# Nanobody variants against an integration host factor-like protein

The surface covered by this nanobody was a patch of helices and connecting loops, with aliphatic side chains set among polar and charged ones. It belonged to an integration host factor-like helix-two turn-helix domain-containing protein from Actinomycetota. All structures were predicted, and effects on binding were inferred from those models rather than measured.

Target sequence: MAVPVLTNEQRIAASAKAVEVRIKRAALRRQLKESQISFNDVLAVAESDDIVSGMRVVTILESLPGIGKVKAATLMETCEIAFSRRMKGLGTTQAQKLRIALNGRAS

Starting nanobody (VHH): QLQLVESGGGLVQAGGSMRLSCAASGTISTTSMGWHRQAPGKQRELVAKIILEFTGYDDSVKGRFTISRDNTKNTVYLQMNSLKVEDTAVYYCAAYLPGSDYPDYWGQGTQVTVSS

Computed backbone of the complex, before any changes:
């Protein structure tokens, strides 16, 4: 796919957006790892924040304390969620399955 | 200890706007805060939550209500626009300890009444 021709103002705005996305996602992952926010918090934020809604579900899971790549992948399989699924594509039933699975040893 | 004091409630006509404020005493800039409401005969429900620099809303208020925080004043606001009779409730400011899904601290509540 050819890259669209952008005005200088559009290119500057796109670069600033990319930086904002990276910073906000890194902050979110850090707060999850540090137990400052919960998975339920991320579900609520994803409903109204484009940056968070675009994050992959597996990335969110890997950011939780005690959940590495293997356990995150297992949760995705158990809850029948495609590995590439983003937060905005997470169905209500799938979100509830994840909440239940995480609540079992979520501490 | 943390104290939460709400202000700004009252009577407003449907279609109107109202801004609630919640002043927190203490250092809670990293604590999540939010607004809950309890309508007559209903359970207290989450309305809006601010989590660090992120916000989340109940579907019933999305697009109409805006939560914001002024960290320099330890104050959280709820701007309520396009108010409906169904928004009539006691509104409670809430604060959460890190990682908590349920509020650990509540304000005393402020009545919001939307009349037709």
């Amino acid at each position: 796919m050819a890259v669209p021709v952008l005005t200088n103002e559009q290119r500057i705005a796109a670069s600033a957006k990319a930086v904002e996305v990276r910073i906000k996602r890194a902050a979110l992952r850090r707060q999850l790892k540090e137990s400052q926010i919960s998975f339920n918090d991320v579900l609520a934020v994803a409903e109204s924040d484009d940056i968070v809604s675009g994050m992959r579900v597996v990335t969110i899971l890997e950011s939780l304390p005690g959940i590495g790549k293997v356990k995150a992948a297992t949760l995705m399989e158990t809850c029948e969620i495609a590995f590439s699924r983003r937060m905005k594509g997470l169905g209500t039933t799938q979100a509830q399955k994840l909440r239940i699975a995480l609540n079992g040893r979520a501490s | 200890q943390l104290q939460l004091v709400e202000s700004g409630g009252g009577l407003v006509q449907a279609g109107g706007s109202m801004r609630l404020s919640c002043a927190a005493s203490g250092t809670i800039s990293t604590t999540s805060m939010g607004w809950h409401r309890q309508a007559p005969g209903k359970q207290r429900e989450l309305v809006a939550k601010i989590i660090l620099e992120f916000t989340g809303y109940d579907d019933s208020v999305k697009g109409r209500f805006t939560i914001s925080r002024d960290n320099t004043k330890n104050t959280v606001y709820l701007q309520m626009n396009s108010l409906k009779v169904e928004d009539t409730a006691v509104y409670y400011c809430a604060a959460y300890l890190p990682g908590s899904d349920y509020p650990d601290y509540w304000g005393q509540g402020t009545q919001v009444t939307v009349s037709s």

Residues are numbered sequentially along each chain, without an antibody numbering scheme. Each variant was made from the current lead, the best design up to that point, and compared with it.

## E53L

Glu53, in the binder's CDR2 loop, became leucine. Its original contacts were unknown because the starting design could not be placed reliably on the target. Predicted binding was reduced. The variant's placement was also uncertain, so no contact could explain the result.

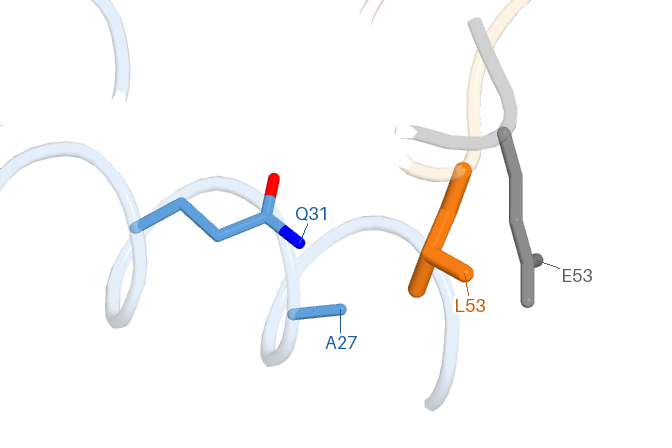
E53L is shown near target Ala27 and Gln31, with the old side chain gray, the new one orange and target residues blue. Throughout, dashed lines are the polar contacts of just the one model drawn; the discussion ignores those that don't recur across predictions.

## D101L

Leucine replaced Asp101 in the binder's CDR3, another residue without assignable partners. Computed binding went down. Neither model settled on a dependable arrangement, leaving the cause open.

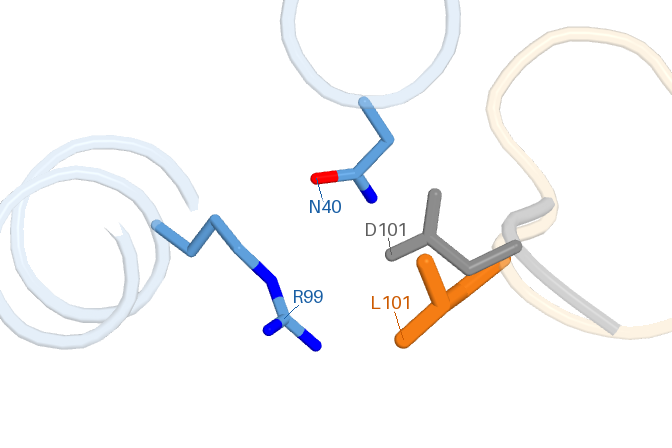
D101L is shown near target Asn40 and Arg99, with the two binders superimposed.

## P98Q

CDR3 Pro98, whose contacts were likewise undefined, was changed to glutamine. The predicted effect was negative. The complex remained too uncertain to interpret, and the starting design stayed the current lead.

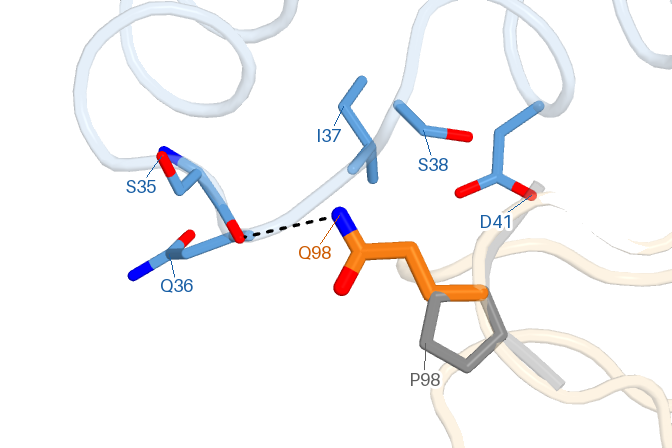
P98Q is shown beside target Ser35 to Ser38 and Asp41, with the two binders superimposed.

## G56A

CDR2 Gly56, with no established partners, gained a methyl group by becoming alanine. Computed binding went up sharply, and this variant became the current lead. The nanobody now took a defined position, with Ala56 resting against Ala44 and Val45 on a target helix. The methyl probably filled a small hydrophobic space, and it may also have restrained a flexible backbone.

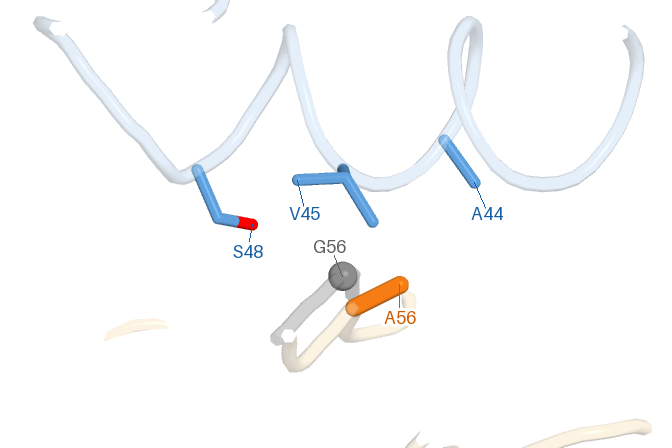
G56A is shown with target Ala44, Val45 and Ser48.

## T30M

Thr30 in CDR1 made no consistent contact with the target and was mutated to methionine. Predicted binding was essentially unchanged, and the mutation was not kept. The longer side chain found no partner either, suggesting that this position lay outside the interface.

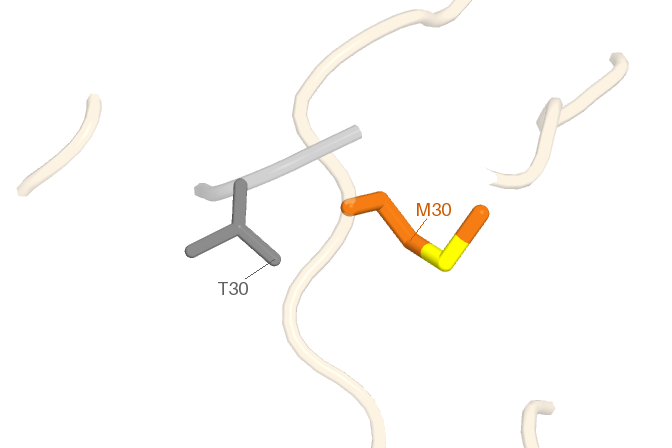
T30M is shown on superimposed binders, with no target residue near enough to draw.

## D101S

Binder Asp101 was changed to serine. In the current lead it hydrogen-bonded to target Ser38 and Asn40 and lay against Asn40, close to the like-charged Asp41. The variant was a far poorer predicted binder. Serine had no lasting contact, probably because it was too short. The carboxylate's hydrogen bonds apparently outweighed any repulsion from target Asp41.

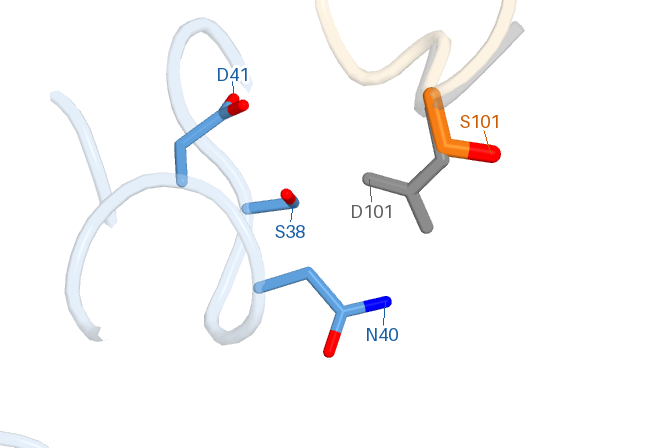
D101S is shown with target Ser38, Asn40 and Asp41.

## L52K

CDR2 Leu52, which leaned against target Gln31, became lysine. Predicted binding was improved, and L52K joined G56A in the current lead. Lys52 kept the Gln31 contact, while binder Lys49 newly met target Asp41. Lysine may have suited this polar neighborhood better than leucine, and the added contact may have helped indirectly.

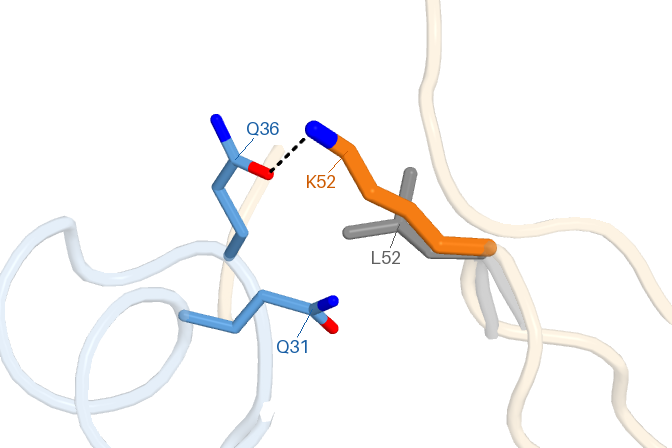
L52K is shown with target Gln31 and Gln36.

## P98H

Histidine replaced binder Pro98, which only grazed target Ser35 and Gln36. The mutation was predicted to diminish binding. His98 brushed Ser35 alone. Such faint contacts explained little, but since glutamine had also fared worse, proline's rigid ring may have helped shape CDR3.

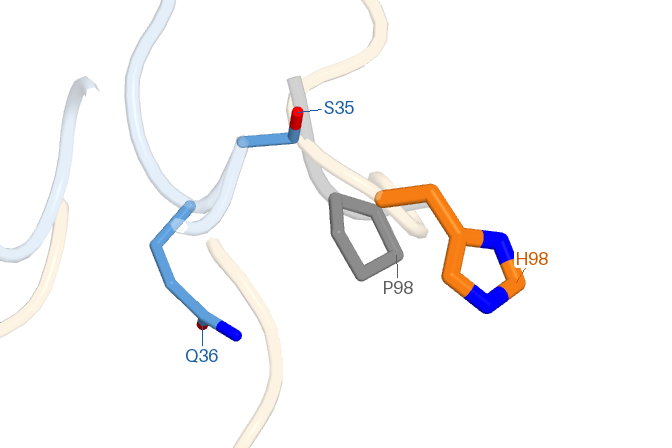
P98H is shown with target Ser35 and Gln36.

## E53S

Binder Glu53, now hydrogen-bonded to target Gln31, was shortened to serine. Computed binding went down steeply. Ser53 had no regular partner, and binder Lys49 lost its contact with target Asp41. The position probably needed both reach and a hydrogen-bond acceptor: serine lacked the first, and the earlier leucine the second.

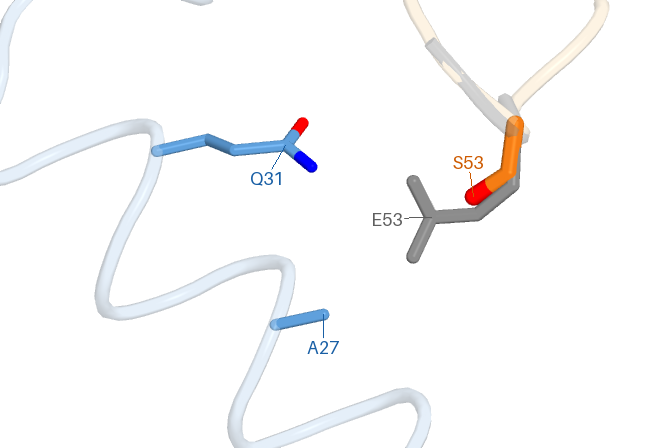
E53S is shown with target Ala27 and Gln31.

## D101G

Mutation to glycine removed the binder's Asp101 side chain, the partner of target Ser38 and Asn40. The predicted effect was strongly negative. Gly101 held no stable contact with the target. As with serine, the missing hydrogen bonds were the likely cause, perhaps compounded by a looser loop.

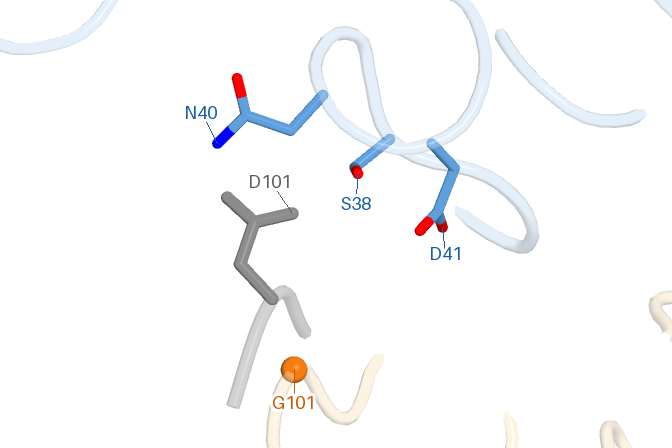
D101G is shown with target Ser38, Asn40 and Asp41.

## Y57N

CDR2 Tyr57, in glancing contact with target Ser48, became asparagine. This variant was a poorer predicted binder. Asn57 did not engage the target, although binder Lys52 gained a contact with target Gln36. These small shifts did not clearly account for the decline.

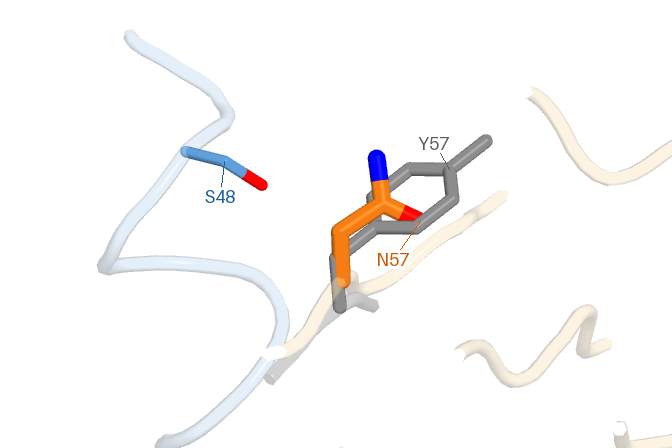
Y57N is shown with target Ser48.

## K52D

Aspartate reversed the charge of binder Lys52, which lay against target Gln31. Predicted binding was about the same, so lysine stayed. Asp52 both touched and hydrogen-bonded to Gln31, but binder Glu53 lost its hydrogen bond to that residue and binder Phe54 lost its contact with it. The gain and losses may have cancelled. Taken with L52K, this suggested that polarity mattered more here than the sign of the charge.

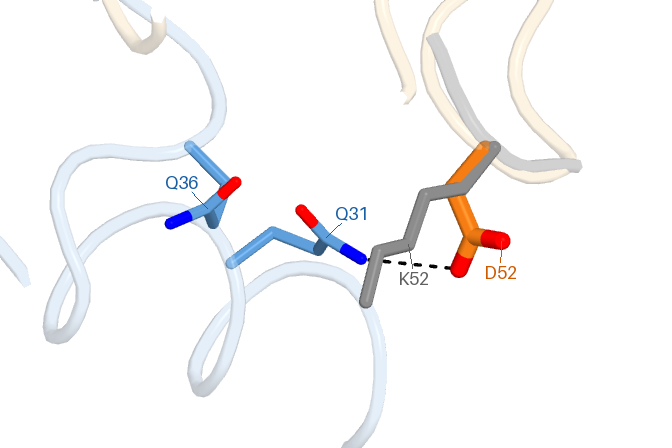
K52D is shown with target Gln31 and Gln36.

## D101L in the G56A+L52K background

Leucine again replaced binder Asp101, this time with its hydrogen bonds to target Ser38 and Asn40 defined. Predicted binding was greatly reduced. Leu101 still rested on Asn40, but its side chain could not hydrogen-bond.

Other contacts also disappeared: binder Lys49 with target Asp41, the salt bridge from binder Lys62 to target Glu47, and the backbone hydrogen bond from binder Gly99 to target Ser35. Binder Lys52 reached target Gln36, and binder Tyr57 gained a backbone hydrogen bond with target Ser48, apparently without compensating. Similar size seemed no substitute for aspartate's chemistry.

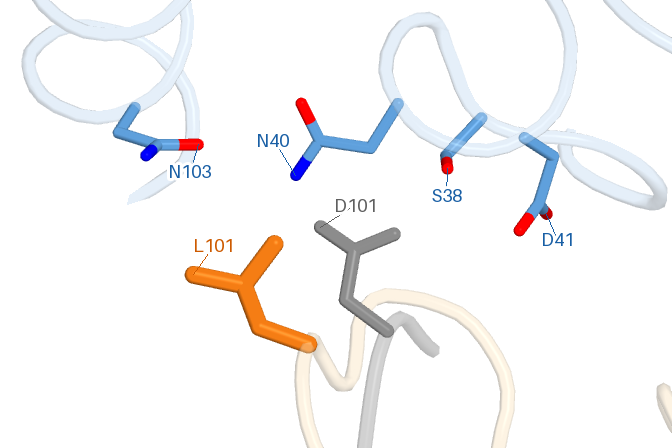
D101L is shown with target Ser38, Asn40, Asp41 and Asn103.

## F54W

CDR2 Phe54 was enlarged to tryptophan. Its ring had nestled among target Lys24, Ala27, Leu28, Gln31, Ile37, Val45 and Val52. The mutation was predicted to boost binding and was carried forward. Trp54 kept most of those neighbors, gave up target Ala27, reached target Asp49 and hydrogen-bonded to Gln31. An indole offers a broad nonpolar face and an NH donor, which probably suited a hydrophobic pocket with a polar rim.

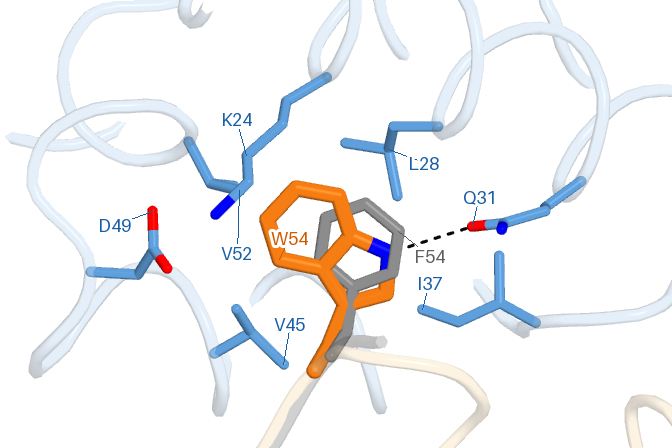
F54W is shown with target Lys24, Leu28, Gln31, Ile37, Val45, Asp49 and Val52.

## T31Y

Tyrosine replaced the binder's CDR1 Thr31, which had no persistent target contact. The predicted effect was positive, and the variant became the current lead. Tyr31 had no steady partner either, so direct contacts did not explain the gain. An influence on the neighboring binder loops was one possibility.

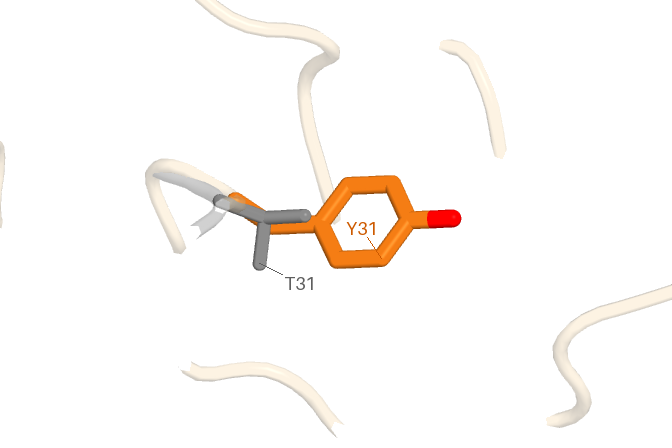
T31Y is shown with no target residue near enough to draw.

## G99F

CDR3 Gly99, whose backbone hydrogen-bonded to that of target Ser35, became phenylalanine. Computed binding went down markedly. The nanobody could no longer be positioned with confidence. Glycine may have allowed a close approach or a backbone conformation that a bulky residue could not.

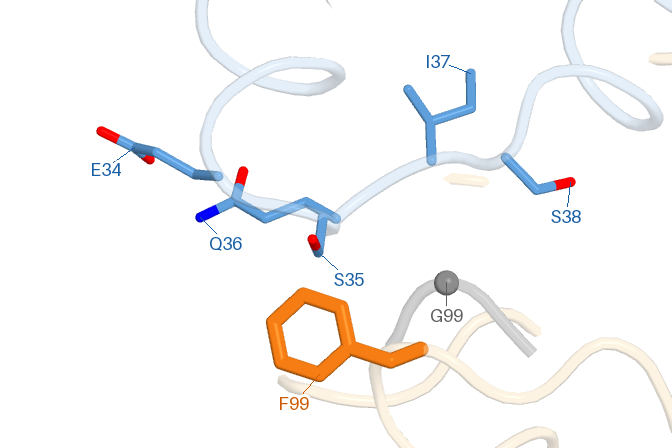
G99F is shown beside target Glu34 to Ser38, with the two binders superimposed.

## D101R

Binder Asp101, still bonded to target Ser38 and Asn40 and close to the negative Asp41, was changed to positively charged arginine. The result was a much poorer predicted binder. Arg101 merely skimmed target Asn40 and Asn103 and formed no salt bridge with Asp41. Binder Lys49 lost its contact with target Asp41, and binder Gly99 its bond to target Ser35. Arginine probably could not reproduce the compact hydrogen-bonding geometry of aspartate, however attractive its charge looked.

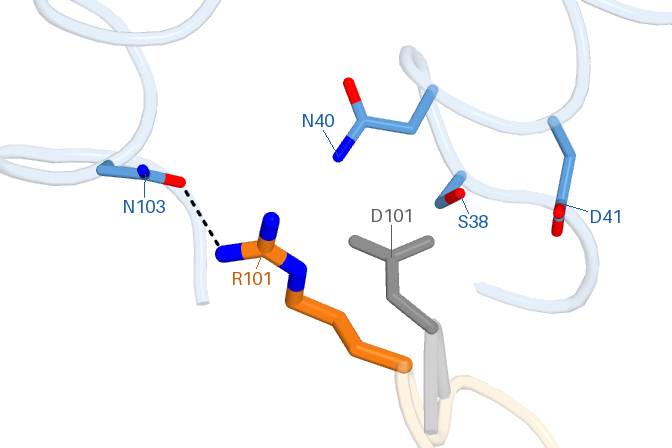
D101R is shown with target Ser38, Asn40, Asp41 and Asn103.

## The final design and what the target favored

The best design carried T31Y+L52K+F54W+G56A. It was a far better predicted binder than the start and had a confidently modelled interface.

Final sequence: QLQLVESGGGLVQAGGSMRLSCAASGTISTYSMGWHRQAPGKQRELVAKIIKEWTAYDDSVKGRFTISRDNTKNTVYLQMNSLKVEDTAVYYCAAYLPGSDYPDYWGQGTQVTVSS

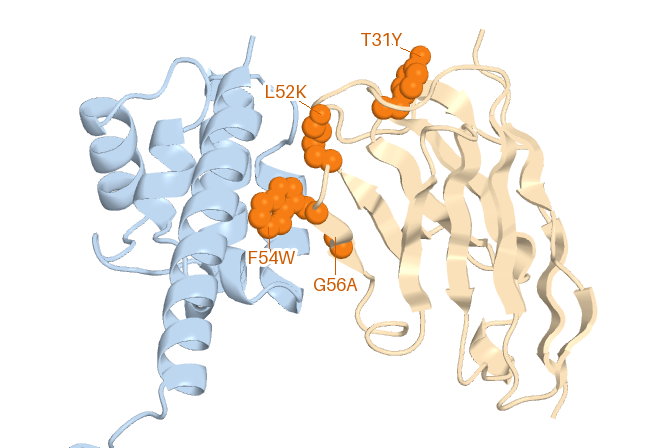
The whole final complex is shown with the target pale blue, the binder pale orange and the side chains that differ from the start as orange spheres.

CDR2 carried most of the modelled interface. The predictions favored a large aromatic at binder position 54, with tryptophan preferred to phenylalanine in the pocket lined by target Leu28, Ile37, Val45 and Val52. At position 56 they strongly favored alanine over glycine, against target Ala44 and Val45. Around target Gln31, they favored glutamate at binder position 53 and a polar residue of either charge at 52. Binder Ile51 lay against target Ile37 and Asp41, and binder Lys49 formed a salt bridge with Asp41, though neither binder position was varied.

CDR3 supplied hydrogen bonds along the target's loop and the adjoining helix. Here the predictions favored binder Gly99 for backbone pairing with target Ser35, Asp101 for target Ser38 and Asn40, and Pro98, possibly for loop shape. Tyrosine was preferred at CDR1 position 31 without an evident contact, and CDR2 Tyr57 did better than asparagine. The changes most clearly disfavored were adding bulk at binder position 99, shortening Glu53 to serine, and replacing Asp101 with a small, hydrophobic or positive residue.